Nanobody replacements against signal recognition particle 19 kDa protein

The target was the signal recognition particle 19 kDa protein of Caldiarchaeum subterraneum.

Target sequence: MIRREGLILWPVYFDSKSSRKQGRRVSRGLAVQRPSADDLAAACRRLGYEVEKNDAAYPRRWSRRTGYVVVKPRPKISKNMFLKMVAEELRKHGK

Starting nanobody, numbered sequentially along the chain: QWQLVESGGGLVQAGGSLRLSCTASGFPSIPDMMGWYRQTAGNEREWVALIKAGGRANYADSVKGRFTISRDNAKNTVYLQMNSLKPEDTAVYYCTAFYRRPDGLTYQYWGQGTPVTVSS

Predicted starting complex, target first:
Amino acid sequence: MIRREGLILWPVYFDSKSSRKQGRRVSRGLAVQRPSADDLAAACRRLGYEVEKNDAAYPRRWSRRTGYVVVKPRPKISKNMFLKMVAEELRKHGK
Amino acid sequence: QWQLVESGGGLVQAGGSLRLSCTASGFPSIPDMMGWYRQTAGNEREWVALIKAGGRANYADSVKGRFTISRDNAKNTVYLQMNSLKPEDTAVYYCTAFYRRPDGLTYQYWGQGTPVTVSS
Repeated sequence: MIRREGLILWPVYFDSKSSRKQGRRVSRGLAVQRPSADDLAAACRRLGYEVEKNDAAYPRRWSRRTGYVVVKPRPKISKNMFLKMVAEELRKHGK
Repeated sequence: QWQLVESGGGLVQAGGSLRLSCTASGFPSIPDMMGWYRQTAGNEREWVALIKAGGRANYADSVKGRFTISRDNAKNTVYLQMNSLKPEDTAVYYCTAFYRRPDGLTYQYWGQGTPVTVSS
């Protein structure tokens, strides 16, 4: 039960082309253009996390099918720090 | 303590129907989203349907028009009505919930799975 949980990250969290109402969770200056679930998975793996990629549409954008990633274990740092760290790793990956 | 318990799986002939249920037990409040994924042996887990607490649903293309997801928030239960079943729908169906914890992050939880076999 508890062993089956994992942190959800959606590509839209980091997408410079999306508004915060559409799902962006980092400032536009930290975001990257149209990140994929594959980009996100690679970034999180480089940060040392176990990552599983899943195929589902983000609810606010039902017409778009981007998938999401599940990150394990739970980050030990704050939400804002973790999301910023992932965003910076995405930018290094050539975005 | 927190669990998702599926029921309703079984053996059914092609063209038939089946209704899956999943109850979220022990959660402090209703999950933001609930839904279903399925998996066949040797393959990746495949998204089937998700539904928000407010009732908006989304479906994989392979099941649109045949499957209907719904939820009863008072019972903290999600349902999957599967109609016009095909042998290709044979899989273990996993209930899932997306829950926002107090840290402000969303976590995904899984049930144990309920097998569905569609015979030709």

All structures and effects here were computed, by modelling and comparing interfaces, rather than measured.

Step 1 made the replacement Y107->N in the binder's CDR3, and it ranked lower than the starting design, which served as the first reference. Y107 had lain against target G6, L7 and R74 and hydrogen-bonded to R74. The variant could not be placed reliably on the target. Asparagine keeps a polar tip but is probably too small to cover the same surface.

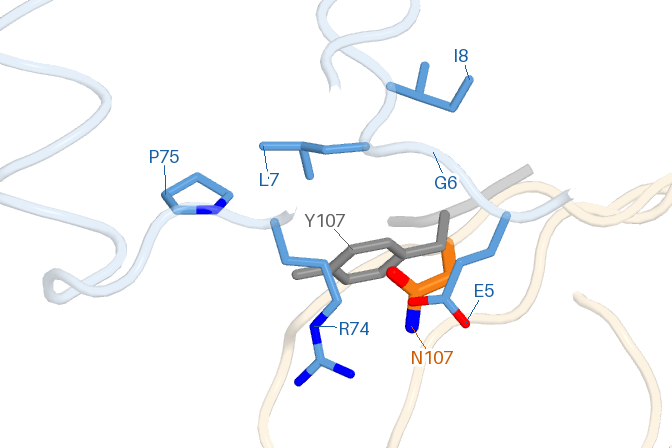
Y107->N laid onto the earlier pose near target G6, L7 and R74, with the old side chain gray, the new one orange and target residues blue. Dashes in these pictures mark polar contacts in a single prediction; only those that persist from model to model count as bonds in the text.

Step 2 combined N58->M in CDR2 with G104->W in CDR3 and was computed to be unfavorable. N58 had rested on target W62, while G104 only grazed target R25 and K79. No dependable complex emerged. Tryptophan may have crowded a loop that relied on glycine's flexibility, but the two replacements were not separated.

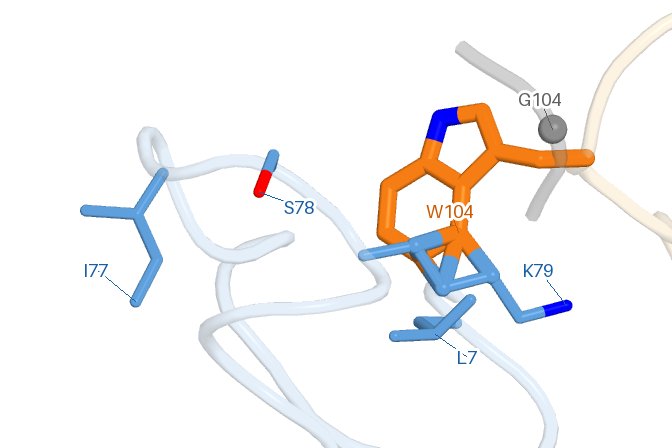
G104->W beside target L7, I77, S78 and K79.

In step 3, A57->R and D103->N together scored below the reference. Binder A57 had no consistent partner, and D103 only brushed target R74 and K79. These sparse contacts explain little, and the variant's position was uncertain. Both replacements made the binder more positive, which may suit this arginine-rich site poorly.

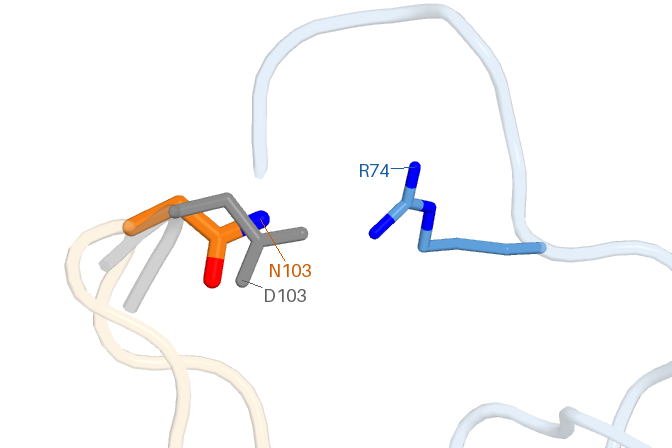
D103->N with target R74.

Step 4 tried L105->F in CDR3 and ranked about level with the reference, so the starting design was retained. L105 had contacted target L7 and K79. Phenylalanine preserves that hydrophobic character, but the model settled on no clear arrangement that would show what the ring did.

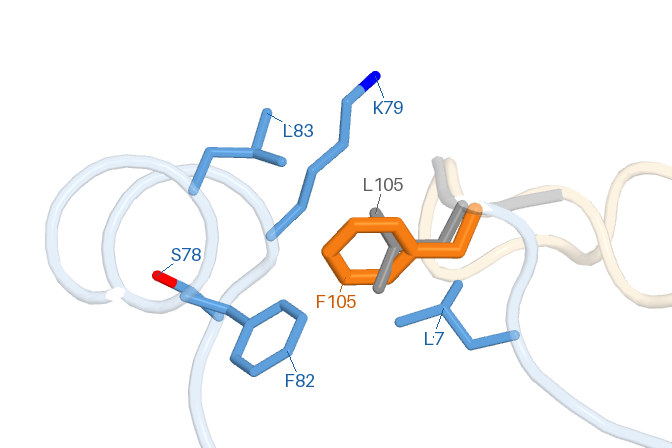
L105->F among target L7, K79, F82 and L83.

Step 5 paired L105->F with Q108->L and was predicted to bind better. F105 kept the contacts with target L7 and K79 and also reached F82, on a target helix. L108 gave up glutamine's hydrogen bond to target Y68 but kept the backbone hydrogen bond with target G6, and its packing extended from target I8 and Y68 to V70. Binder G104 also gained a backbone hydrogen bond to target K79.

Since F105 alone had been neutral, L108 made the difference in this background, plausibly because leucine suits that largely nonpolar patch of strand residues. Whether it needed F105 was not tested. The pair became the new reference.

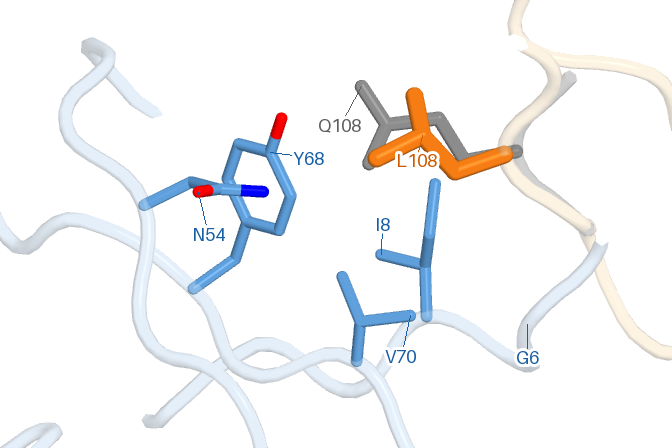
Q108->L with target G6, I8, Y68 and V70.

Step 6, R56->M with F105->E, ranked far lower. Binder R56 had leaned on target W62, and F105 on target L7, K79 and F82. The variant had no trustworthy placement, though putting a charge where the ring had met hydrophobic neighbors was a likely cost.

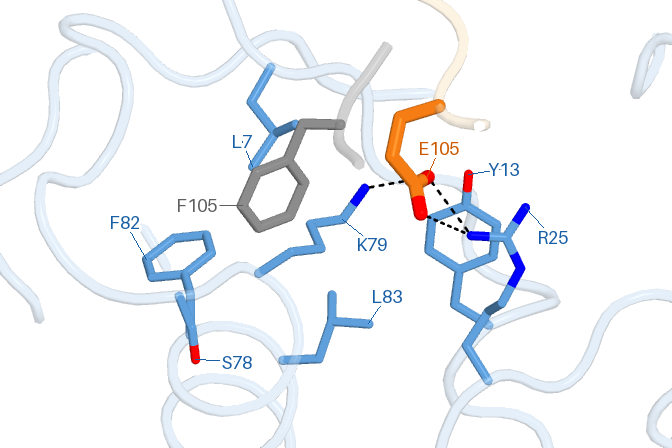
F105->E near target L7, R25, K79 and F82.

Step 7 made F105->E alone, and it too scored far below the reference. Again no clear complex formed in the model, so glutamate was enough for a large loss without any change at binder position 56. Target K79 might seem to invite an acid, but the nonpolar surface of target L7 and F82 apparently mattered more.

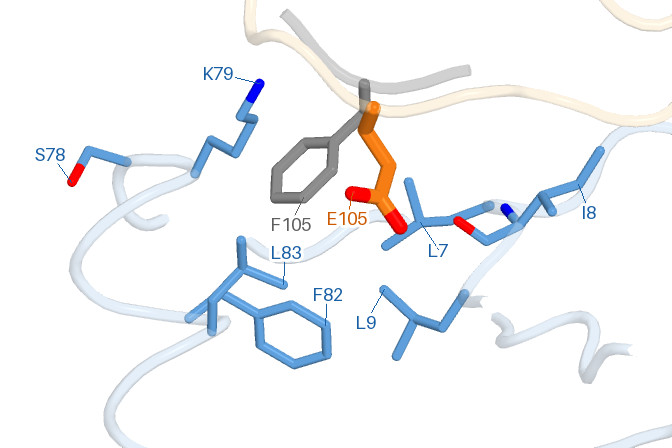
F105->E superposed on the earlier pose, with target L7, K79 and F82.

Step 8 introduced Y107->W and L108->Q, a combination expected to hurt. Y107 had fitted against target G6, L7 and R74, and L108 against target I8, Y68 and V70; the new contacts could not be established. Restoring glutamine undid the useful replacement of step 5, which could explain the drop by itself, so tryptophan's effect remained open.

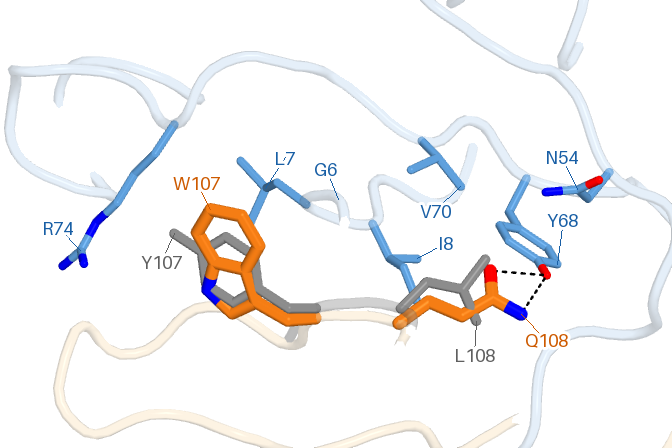
L108->Q and Y107->W with target G6, L7, I8, Y68, V70 and R74.

With A57->F and F98->V, step 9 was predicted to bind worse. Binder position 57 only skimmed target W62 with either side chain. F98 had touched both I8 and Y68 of the target, whereas valine reached only I8. Binder Y37 and K52 also lost hydrogen bonds to the backbone of target D55 and P59, respectively, and binder W47 lost contact with target R65. The ring at 98 may help seat the wider interface, although its effect was not isolated.

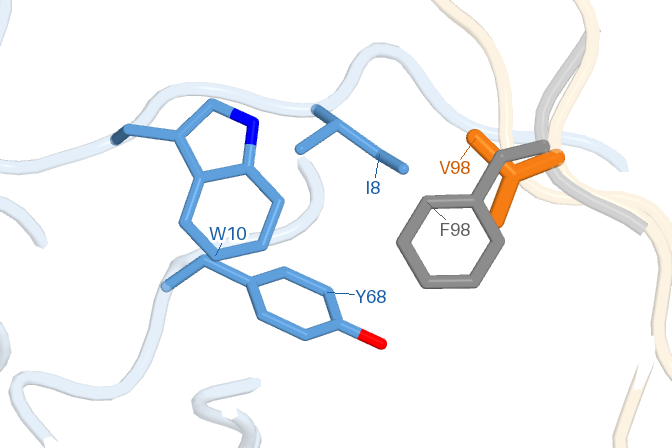
F98->V facing target I8, W10 and Y68.

Step 10 joined R101->L to L108->Q and ranked lower. R101 had formed a salt bridge with target E5, and leucine found no lasting contact in its place. Q108 recovered its hydrogen bond to target Y68 but no longer reached target V70. Either loss could have contributed, and the regained hydrogen bond evidently did not compensate.

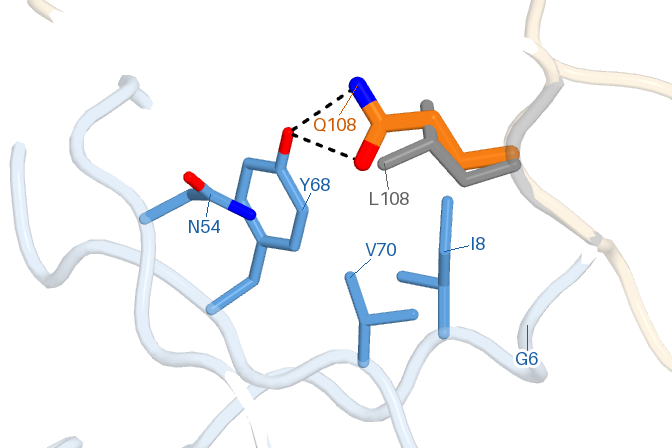
L108->Q next to target G6, I8, Y68 and V70.

In step 11, D103->Y and Y109->W were computed to be strongly unfavorable. Binder D103 had been at the fringe of target R74 and K79, and Y109 had lain against target E5. The variant's binding mode was unresolved. Removing an acid near basic residues and adding bulk at two CDR3 positions were both possible causes.

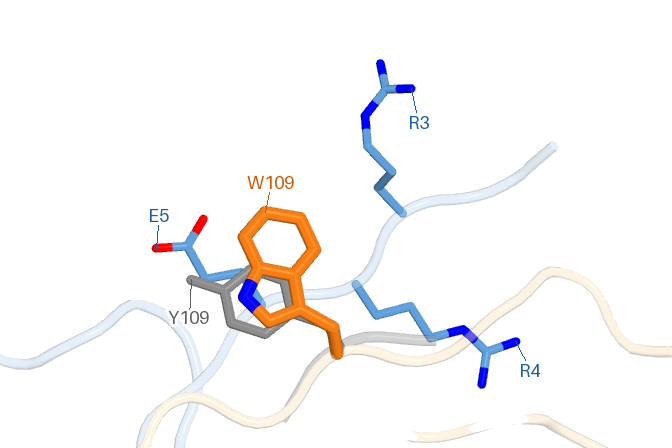
Y109->W alongside target R3, R4 and E5.

Step 12 tested D103->Q with Y107->T and scored far below the reference. It removed the same acid along with the ring that had covered target G6, L7 and R74, and no reliable placement resulted. As in step 1, a small polar residue seemed a poor substitute for binder Y107, though the change at 103 may have shared the cost.

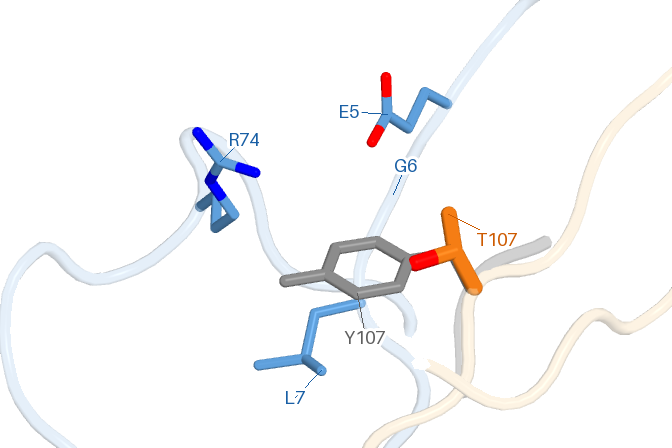
Y107->T overlaid on the earlier pose, near target E5, G6, L7 and R74.

Step 13 put G54->D and R56->D into CDR2, and the design ranked higher. Binder position 54 made no stable contact before or after. D56 still lay against target W62, as arginine had, and added a hydrogen bond to it, for which a carboxylate and the indole NH are natural partners. That bond, a more negative binder facing a basic site, or both could explain the gain. Both replacements were carried forward.

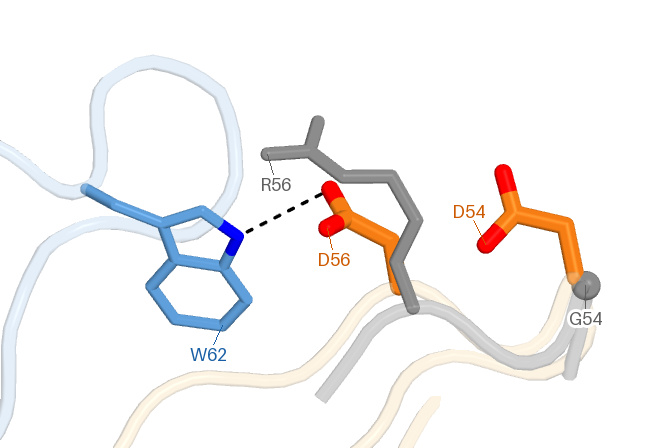
R56->D and G54->D with target W62.

Step 14, K52->N plus F105->I, was predicted to bind much worse than this new reference. Binder K52 had contacted target P59 and W62 and hydrogen-bonded to the P59 backbone, while F105 sat against target L7, K79 and F82. The model could not position the variant with any certainty. Asparagine may lack lysine's reach, and isoleucine the breadth of the ring, but their shares were unknown.

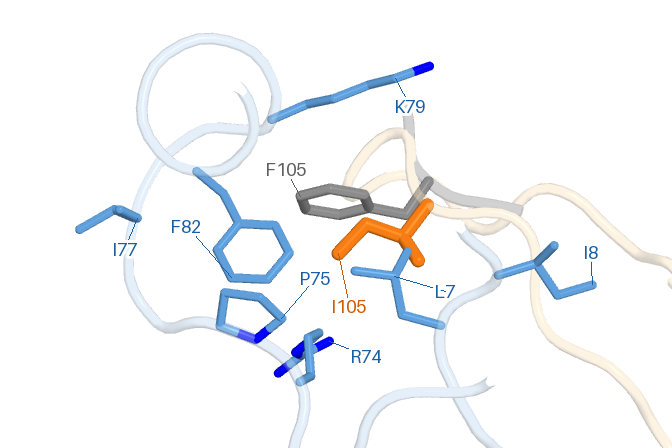
F105->I laid onto the earlier pose, among target L7, R74, K79 and F82.

Step 15 brought in D56->Q and N58->S, which together were expected to help. Both positions left target W62: Q56 now lay against target R60, and S58 met target A57 and P59, hydrogen-bonding to the A57 backbone. Binder M33 gained contacts with target W10 and Y58, and binder W47 with target A57, while binder K52 lost its hydrogen bond to target P59 and its contact with W62.

The smaller serine may have let this face of the nanobody settle closer to the target loop, but neither replacement was tried alone. The variant became the reference.

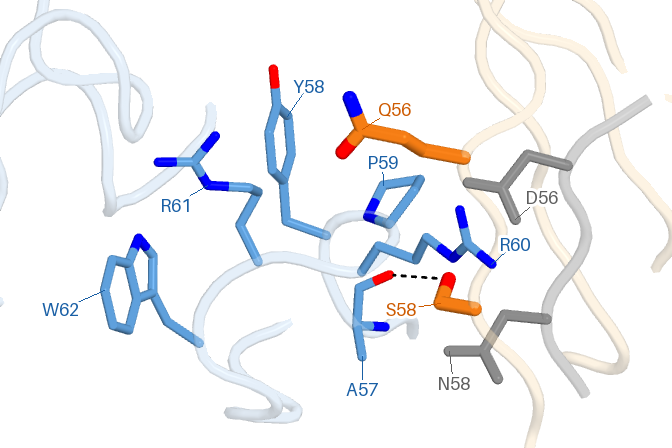
N58->S and D56->Q along target A57, Y58, P59, R60 and W62.

In step 16, F98->Y with L108->T ranked far lower. F98 had nestled against target I8, W10 and Y68, whereas L108 by then showed only its backbone hydrogen bond with target G6. The variant gave no credible complex. Each replacement added a hydroxyl to a nonpolar position, and burying one without a partner may have been costly.

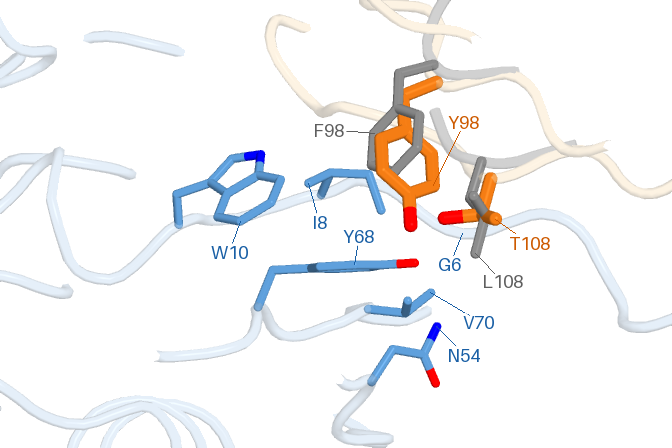
L108->T and F98->Y superposed on the earlier pose, with target G6, I8, W10 and Y68.

Step 17 changed two neighbors, D103->Q and G104->T, and was expected to hurt considerably. In this reference D103 formed a salt bridge with target R74, and G104 lightly touched target K79. The new geometry was uncertain, but glutamine cannot keep an ion pair, and threonine restricts a backbone that glycine leaves free. Either might have unsettled the loop.

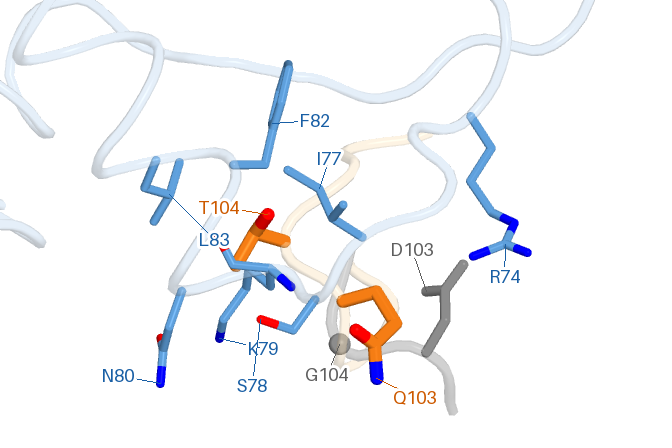
G104->T and D103->Q overlaid on the earlier pose, near target R74, S78 and K79.

Step 18 returned to Y107->N, now in the current reference, and it scored far below that design. The tyrosine had still covered target G6, L7 and R74, and without it the model again found no firm placement. Its original hydrogen bond to R74 was already absent, which suggests that the ring's packing was what mattered.

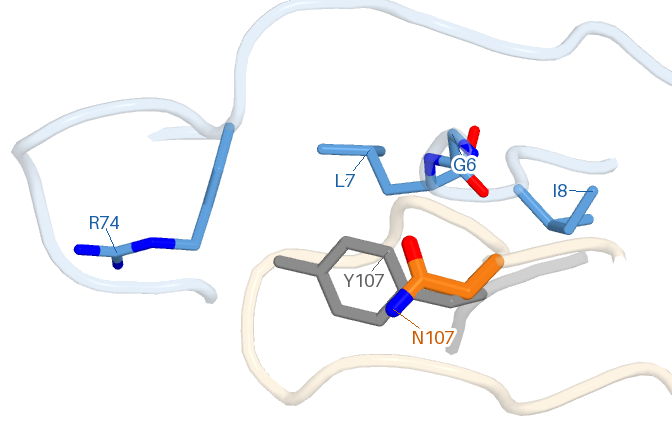
Y107->N laid onto the earlier pose, beside target G6, L7, I8 and R74.

Step 19 made R100->E in CDR3, which was computed to be favorable and was kept. R100 had no persistent contact in the reference, and E100 only brushed target K79, so packing hardly explains the gain. In the starting design, however, R100 had sat close to that same lysine. Reversing the charge probably exchanged repulsion for a loose attraction.

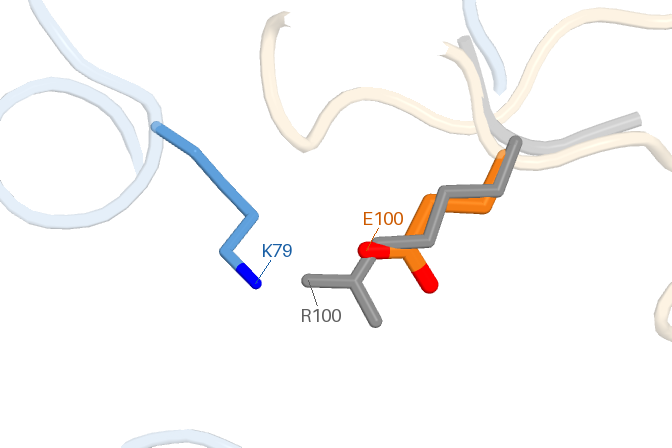
R100->E with target K79.

The design from step 19 was the best overall. It ranked far higher than the start, had a confidently predicted interface, and carried G54->D, R56->Q, N58->S, R100->E, L105->F and Q108->L.

Final sequence: QWQLVESGGGLVQAGGSLRLSCTASGFPSIPDMMGWYRQTAGNEREWVALIKADGQASYADSVKGRFTISRDNAKNTVYLQMNSLKPEDTAVYYCTAFYERPDGFTYLYWGQGTPVTVSS

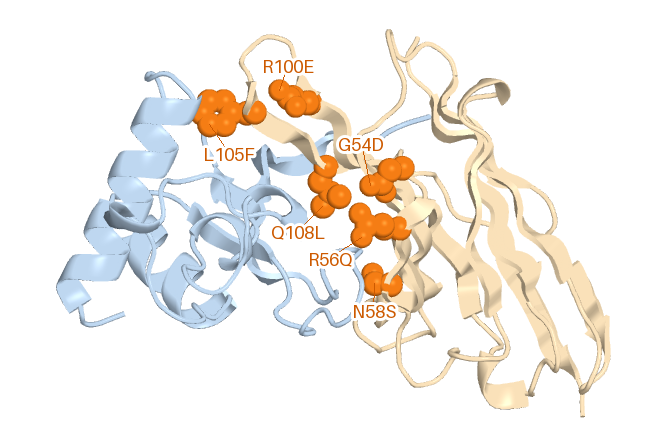
The whole final complex, with the target pale blue, the binder pale orange and side chains that differ from the start as orange spheres.

Against this target, the predictions favored a binder that ran along the N-terminal strand, with binder T106, L108 and W110 making backbone hydrogen bonds to target I8, G6, E5 and R3. Aromatic side chains surrounded this pairing: binder F105 against target L7, K79 and F82, Y107 against target R4, G6 and L7, and F98 against target I8, W10 and Y68. Leucine was preferred to glutamine at binder position 108 alongside F105, although in the final model it lay against target E5 instead of its earlier hydrophobic patch.

Along the target stretch from D55 to R60, the favored design used binder M33, Y37, W47, L50 and K52, together with a small polar serine at 58 and glutamine at 56. The predictions also leaned toward acidic residues at the margins, with binder D103 by target R74 and E100 near target K79. They disfavored an acid at binder position 105 and a small polar residue at 107. On the weaker evidence of paired replacements, they also argued against shrinking F98 or giving it a hydroxyl, removing the charge of D103, and putting a larger residue in place of G104.